Tuning a minibinder against a Roseibium DUF3168 protein

The surface this binder covered on its target, a DUF3168 domain-containing protein from Roseibium, combined a leucine-bearing loop, a glutamate on a helix, and strands carrying both greasy and polar side chains. The 63-residue binder faced it mainly with two helices. All the structures and outcomes here came from computation, so they are plausible predictions that no experiment has checked.

Target sequence, possibly one domain of the protein: MSGPSAELALRKALLARLNGSGVLSAQMGPEGICDVPARGQAFPFLSLEALGSKPLLSDPSEGLVHDLRLQVLSRAPSRDEVLTLMEEASGQILDGALTLDGHHLVGLQLSGRSTALMRDGRTFRGVIELRAVTEPLV

Starting binder: DPDYPYEYEAEVLGRRLVLYFRSESEMIYASYRIDKAIAEGDYDRALELYEKYKAFLEEEARQ

The two are predicted to dock like this:
């Protein structure tokens, strides 16, 4: 049995790293750091909104580039809460190497951040964009 | 070539290796692979990777 895919290893490593933050856990409570938010998910919460991967140099058996998007949703009266949580999440992800099951993380970088007030006029959405390069462990 | 702004350069067995990439991620991965082979003293592997990526990039540029 081969190990997990790069995408699965990345997903698991990112969520585990974020769940290890006492700051994020205190702010978001149980199940506040998730893949798919539950029905009635309490604010604030963080979820993995998207993960896409492409082969590098036309060789998918070797290296992949991944674009990931995390979102933080907040119902605080200003964007301060979402900005604070985005900074904590980014710091957790980028502070030290992530260990991926069956893969080497060649590079990980922040490719973008943004905030917006959603169309409901009540929810602030923060987006963290990450780019990762991986190869399988031999 | 302005479409290939990401440069990798190394030297192996007196030979200067230069590659230009369209994408930063491609440059990051290729340099990691070649530099790792060099660090391990596997110079045949480093040159093999160089020729492989050079061929890929030349084919890509013809598109």
């Amino acid at each position: 049995m081969s190990g997990p895919s790069a995408e699965l290893a990345l997903r698991k490593a990112l969520l585990a790293r974020l769940n290890g933050s006492g700051v994020l856990s205190a702010q978001m409570g149980p199940e506040g750091i998730c893949d798919v938010p539950a029905r009635g998910q309490a604010f604030p919460f963080l979820s993995l909104e998207a993960l896409g991967s492409k082969p590098l140099l036309s060789d998918p058996s070797e290296g992949l580039v991944h674009d990931l998007r995390l979102q933080v949703l907040s119902r605080a009266p200003s964007r301060d809460e979402v900005l604070t949580l985005m900074e904590e999440a980014s710091g957790q992800i980028l502070d030290g190497a992530l260990t991926l099951d069956g893969h080497h993380l060649v590079g990980l970088q922040l490719s973008g951040r943004s905030t917006a007030l959603m169309r409901d006029g009540r929810t602030f959405r923060g987006v963290i964009e990450l780019r990762a390069v991986t190869e399988p462990l031999v | 070539d302005p479409d290939y702004p990401y440069e990798y350069e190394a030297e192996v067995l007196g030979r200067r290796l230069v590659l230009y990439f369209r994408s930063e991620s491609e440059m990051i991965y290729a340099s990691y692979r070649i530099d790792k082979a060099i660090a391990e003293g596997d110079y045949d592997r480093a040159l093999e990777l160089y020729e492989k990526y050079k061929a890929f990039l030349e084919e890509e540029a013809r598109q």

At the start, the binder's first helix laid Tyr29 across target Leu56, Glu62, Gly63, Val133 and Glu135, with Tyr32 nearby on His104, Val106 and Glu135. Its second helix faced the loop around target Leu57. Every mutation below was in the binder, and each design was compared with the reference, meaning the best design up to that point.

1. Computed against the starting reference, p.Glu24Lys was flat for binding. Glu24, on the first helix, had only grazed target Gln109, whereas lysine hydrogen-bonded to it. The new bond brought no evident advantage, and glutamate stayed.

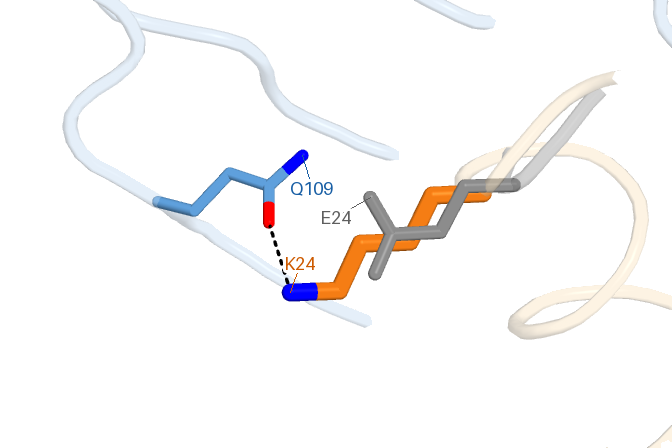
The p.Glu24Lys mutation beside target Gln109, with the old side chain in gray, the new one in orange and target residues in blue. Here and below, any dashes link polar atoms that lie close in one sampled model; the text goes by what most predictions agree on, which may be fewer bonds.

2. With p.Arg33Lys in place, predicted binding was stronger, and this design became the reference. The first-helix salt bridge switched from target Glu62 to Glu135. Binder Tyr29 moved the opposite way, leaving Glu135 and hydrogen-bonding to Glu62, while binder Glu26 gained a bond to the backbone of target Leu57. Lysine may have allowed a better pairing of polar partners.

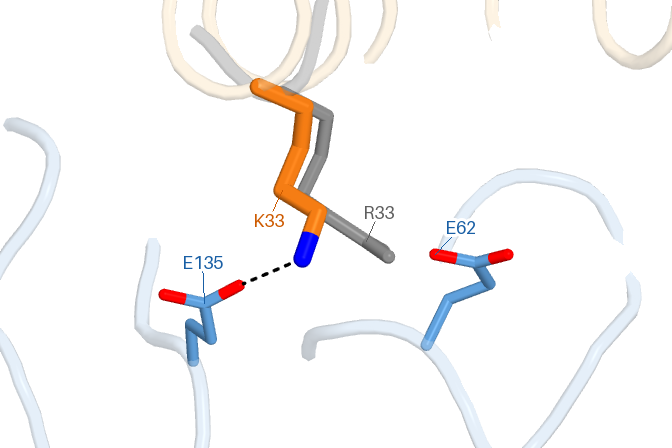
The p.Arg33Lys mutation with target Glu62 and Glu135.

3. Introducing p.Tyr53Gln lowered predicted binding, so it was set aside. Tyr53, on the second helix, had rested against target Leu57, but glutamine only brushed Ser58. Binder Tyr29 also lost its packing on Leu57 and Glu62, and binder Lys52 lost its salt bridge to Glu62. New hydrogen bonds from binder Glu26 to Ser58 apparently could not make up for uncovering the leucine.

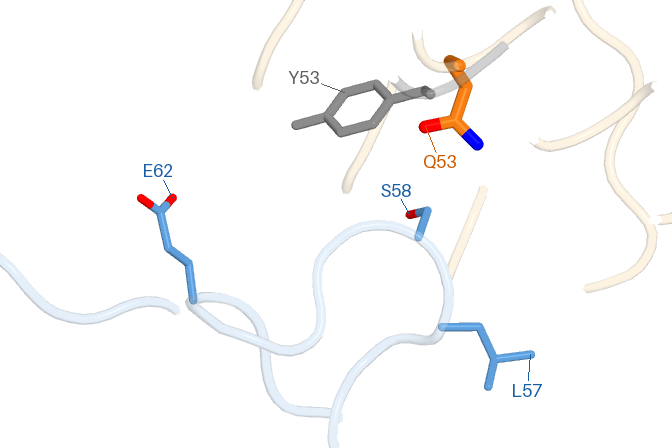
The p.Tyr53Gln mutation with target Leu57, Ser58 and Glu62.

4. The verdict on p.Glu24Asp, p.Lys33Glu and p.Lys36Pro together was severely detrimental to predicted binding, and none was kept. The binder could no longer be placed reliably, so its new contacts were unknown. Previously, Lys33 had paired with target Glu135, while Glu24 and Lys36 had skimmed Gln109 and Glu135 respectively. Charge repulsion at 33 and a helix-disrupting proline at 36 were both plausible causes, but could not be separated.

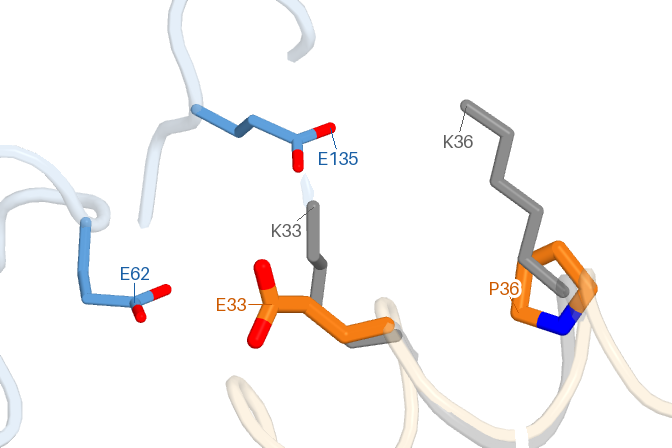
The p.Lys33Glu and p.Lys36Pro mutations near target Glu62 and Glu135, with the variant laid onto the earlier design's pose.

5. Judged against the reference, p.Phe56Met diminished predicted binding and was discarded. Phe56, on the second helix, had touched target Leu57 and Ser58, while methionine kept only Leu57. Binder Tyr29 lost its packing on target Gly63, although it and Tyr53 both gained hydrogen bonds to target Glu62.

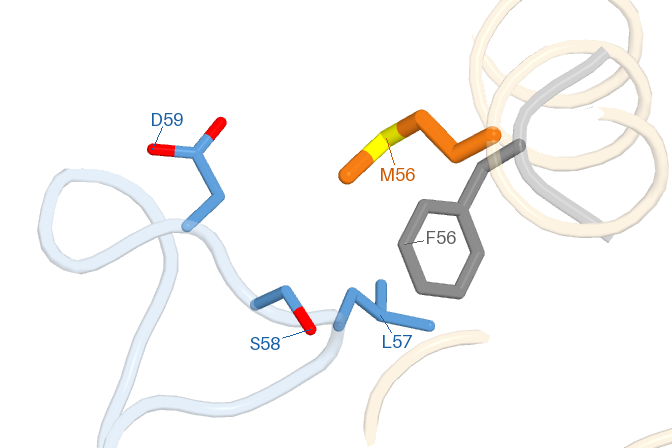
The p.Phe56Met mutation with target Leu57, Ser58 and Asp59.

6. The p.Phe56Val variant brought no predicted gain or loss, leaving the reference unchanged. Valine likewise kept target Leu57 and gave up Ser58, and binder Tyr53 gained packing and a hydrogen bond with target Glu62. An aromatic ring therefore seemed dispensable here. The contacts did not clearly explain why valine fared better than methionine.

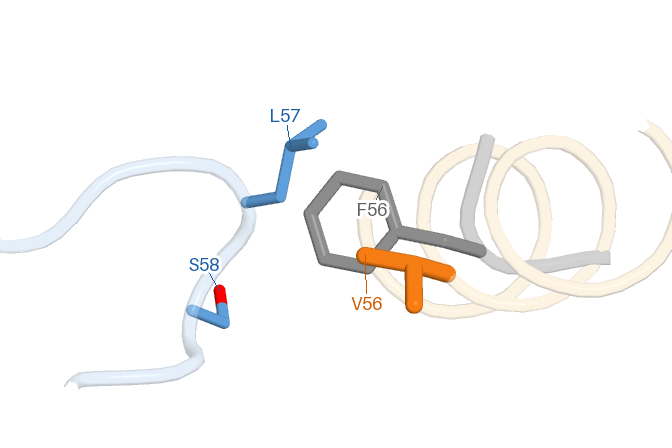
The p.Phe56Val mutation with target Leu57 and Ser58.

7. Computed against the reference, p.Glu26Asn was positive for binding and was carried forward. This first-helix position kept both its packing on target Leu57 and its hydrogen bond to that residue's backbone, while losing contact with Leu56. With no contact gained, the reason was uncertain. A neutral amide may have made the bond more comfortably than a carboxylate, near a stretch containing the acidic target residues Asp59 and Glu62.

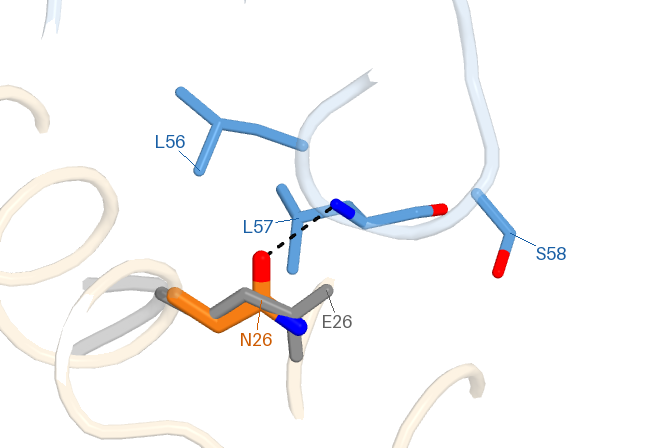
The p.Glu26Asn mutation with target Leu56, Leu57 and Ser58.

8. With p.Glu9Thr, p.Ser25Ala and p.Phe56Tyr in place, predicted binding was stronger, and all three entered the reference. Position 9, on a strand, made no lasting target contact before or after. Ala25 sat on target Val65 as serine had, offering a less polar partner. Tyr56 kept target Leu57 and added a hydrogen bond to Ser58, while binder Tyr29 exchanged packing on target Val133 for Glu135. No single mutation could be given the credit.

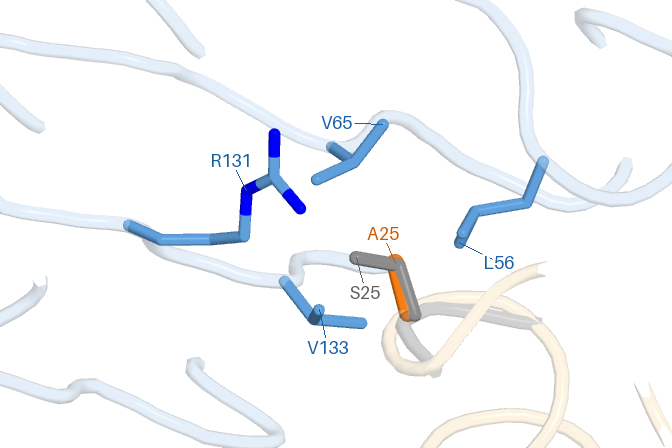
The p.Ser25Ala mutation with target Leu56, Val65, Arg131 and Val133.

9. Introducing p.Glu24Thr lowered predicted binding, so it was dropped. In this reference, Glu24 hydrogen-bonded to target Gln109, whereas threonine only grazed Gln109 and Arg131. Binder Tyr29 regained target Val133. Given that lysine had been tolerated earlier, reach probably mattered more than charge at position 24.

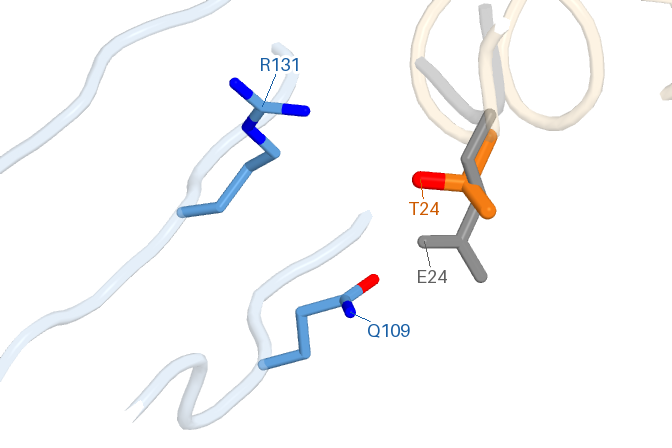
The p.Glu24Thr mutation with target Gln109 and Arg131.

10. The verdict on p.Tyr32Glu was a large loss of predicted binding, and tyrosine stayed. Its ring had lain against target His104, Val106 and Glu135, with a hydrogen bond to Glu135. Glutamate retained only Val106. Losing the broad ring and its hydroxyl was the likely cost, perhaps compounded by placing a negative charge near Glu135.

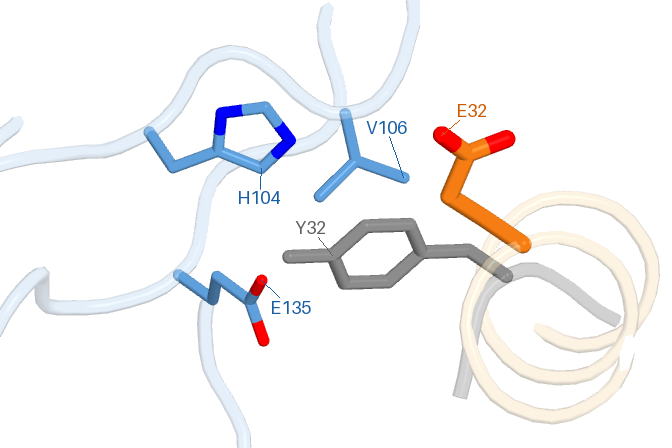
The p.Tyr32Glu mutation with target His104, Val106 and Glu135.

11. Judged against the reference, p.Glu24Asn, p.Lys52Glu and p.Tyr56Met together greatly diminished predicted binding and were rejected. Asn24 lost the hydrogen bond to target Gln109, and Met56 kept Leu57 but lost the bond to Ser58. On the second helix, Glu52 replaced a salt bridge to target Glu62 with a close approach of like charges. Binder Tyr29 also shifted a hydrogen bond from Glu62 to Glu135. Any of the three mutations could have contributed.

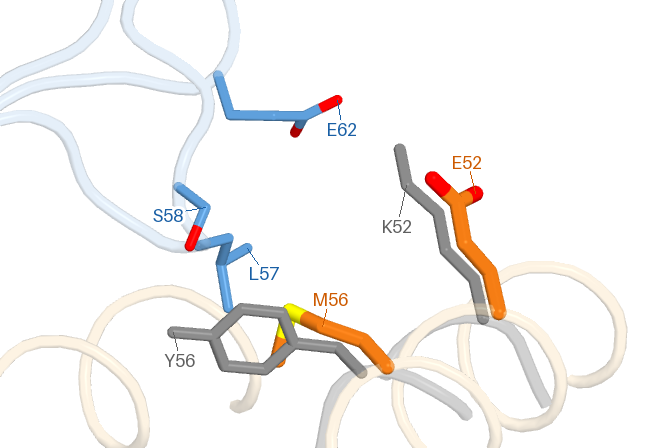
The p.Tyr56Met and p.Lys52Glu mutations with target Leu57, Ser58 and Glu62.

12. The variant combining p.Ile28Leu, p.Tyr32Ile and p.Tyr56Phe was predicted to bind far worse and went no further. Leu28, on the first helix, stayed marginal, brushing target Gln109 and Val133 but no longer Val106. Ile32 kept Val106 while losing His104 and Glu135, and Phe56 kept Leu57 without the bond to Ser58. Binder Tyr29 rearranged its contacts too. The damage at 32 resembled that in design 10, though it was not isolated here.

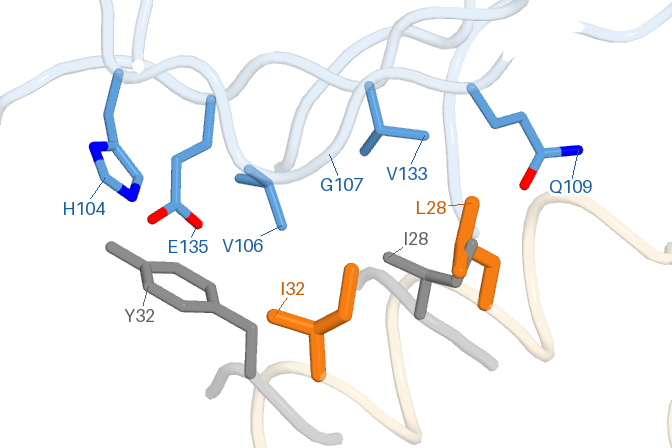
The p.Tyr32Ile and p.Ile28Leu mutations with target His104, Val106, Gly107, Gln109, Val133 and Glu135.

13. Computed against the reference, p.Ala25Asp was strongly negative for binding and was not kept. Aspartate still touched target Val65 and even added a salt bridge to Arg131, while binder Tyr29 lost its packing on target Glu135. Stripping water from a carboxylate beside a valine may have cost more than the salt bridge returned, in a spot that had accepted small, neutral serine and alanine.

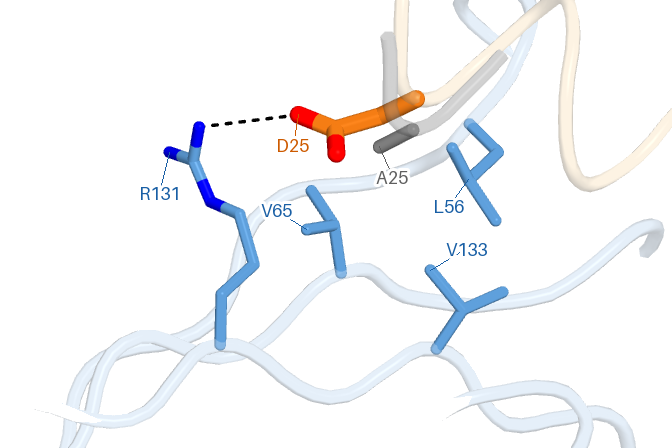
The p.Ala25Asp mutation with target Leu56, Val65, Arg131 and Val133.

14. With p.Asn26Val in place, predicted binding was much weaker, so asparagine remained. Valine touched target Leu56 but lost both the packing and the backbone hydrogen bond at Leu57. Binder Tyr56 also lost its bond to target Ser58, and Tyr29 its packing on Glu135. Removing charge was apparently not enough at 26 without a polar group to hold the loop.

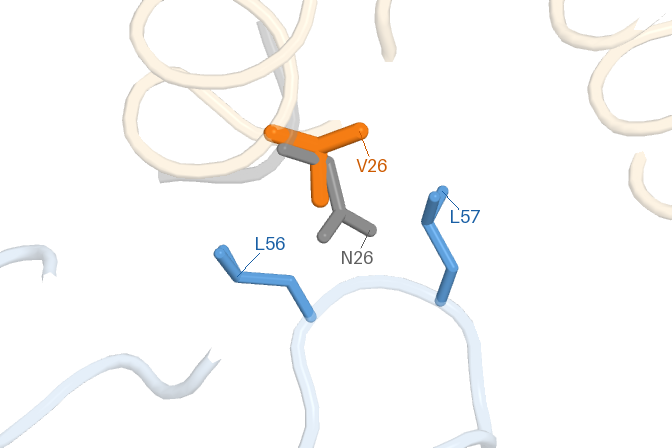
The p.Asn26Val mutation with target Leu56 and Leu57.

15. Introducing p.Lys33Asn sharply lowered predicted binding, and it was abandoned. The short, neutral side chain only skimmed target Glu135, where lysine had formed a salt bridge. Binder Tyr32 lost its packing and hydrogen bond there as well, suggesting that Lys33 helped organize its neighbor's contacts.

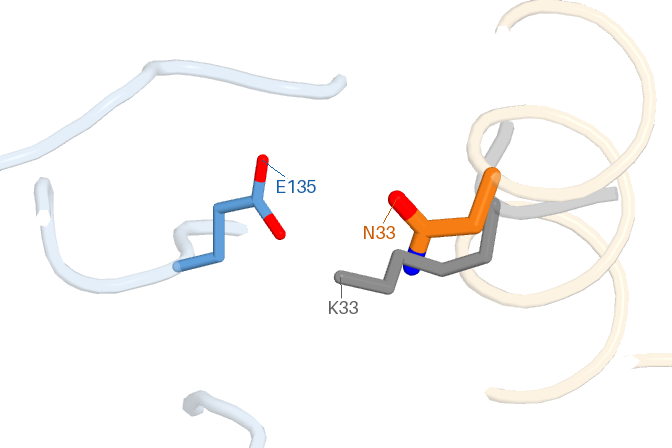
The p.Lys33Asn mutation with target Glu135.

16. The verdict on p.Tyr32Gln was strongly detrimental to predicted binding, leaving the reference in place. Glutamine lost target His104 and the hydrogen bond to Glu135, making only glancing contact with Val106 and Glu135. Since this neutral replacement also fared badly, repulsion alone was unlikely to explain design 10. Tyrosine's shape and hydroxyl were the more probable requirement.

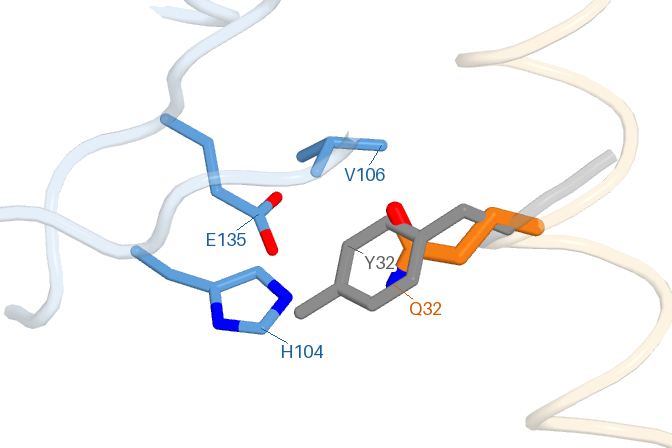
The p.Tyr32Gln mutation with target His104, Val106 and Glu135.

The best overall was design 8, carrying p.Glu9Thr, p.Ser25Ala, p.Glu26Asn, p.Arg33Lys and p.Phe56Tyr. It was predicted to bind far better than the starting binder, with a confidently modelled interface.

Final binder: DPDYPYEYTAEVLGRRLVLYFRSEANMIYASYKIDKAIAEGDYDRALELYEKYKAYLEEEARQ

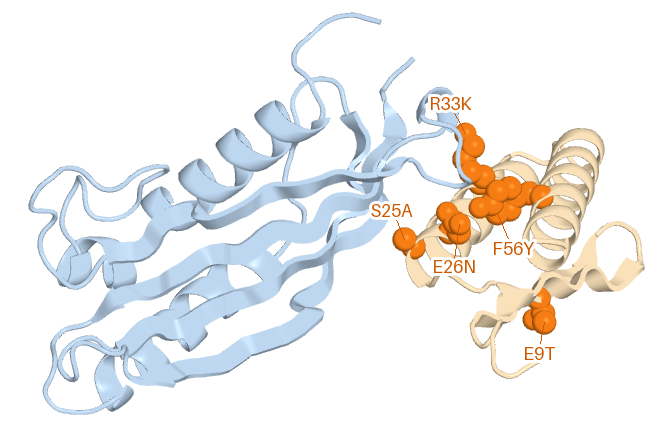
The whole final complex, with the target in pale blue, the binder in pale orange and the side chains that differ from the start as orange spheres.

On the target's strands, the predictions favored a tyrosine at binder position 32 spanning His104, Val106 and Glu135, supported by Lys33 pairing with Glu135. They also favored a small, neutral residue at 25 against target Val65, and a long polar one at 24 reaching Gln109. Binder Tyr29 sat centrally and Lys52 paired with target Glu62, though the first was never mutated and the second only in combination.

Along the target's loop, the predictions favored asparagine at binder position 26 bonding to the Leu57 backbone, and Tyr53 covering that leucine's side chain. Tyrosine at 56 added a bond to target Ser58, but its individual benefit remained unresolved. The choices to avoid were acids at binder positions 25, 32, 33 and probably 52, and replacements that gave up the ring at 32 or 53, the positive charge at 33, or the backbone hydrogen bond from 26.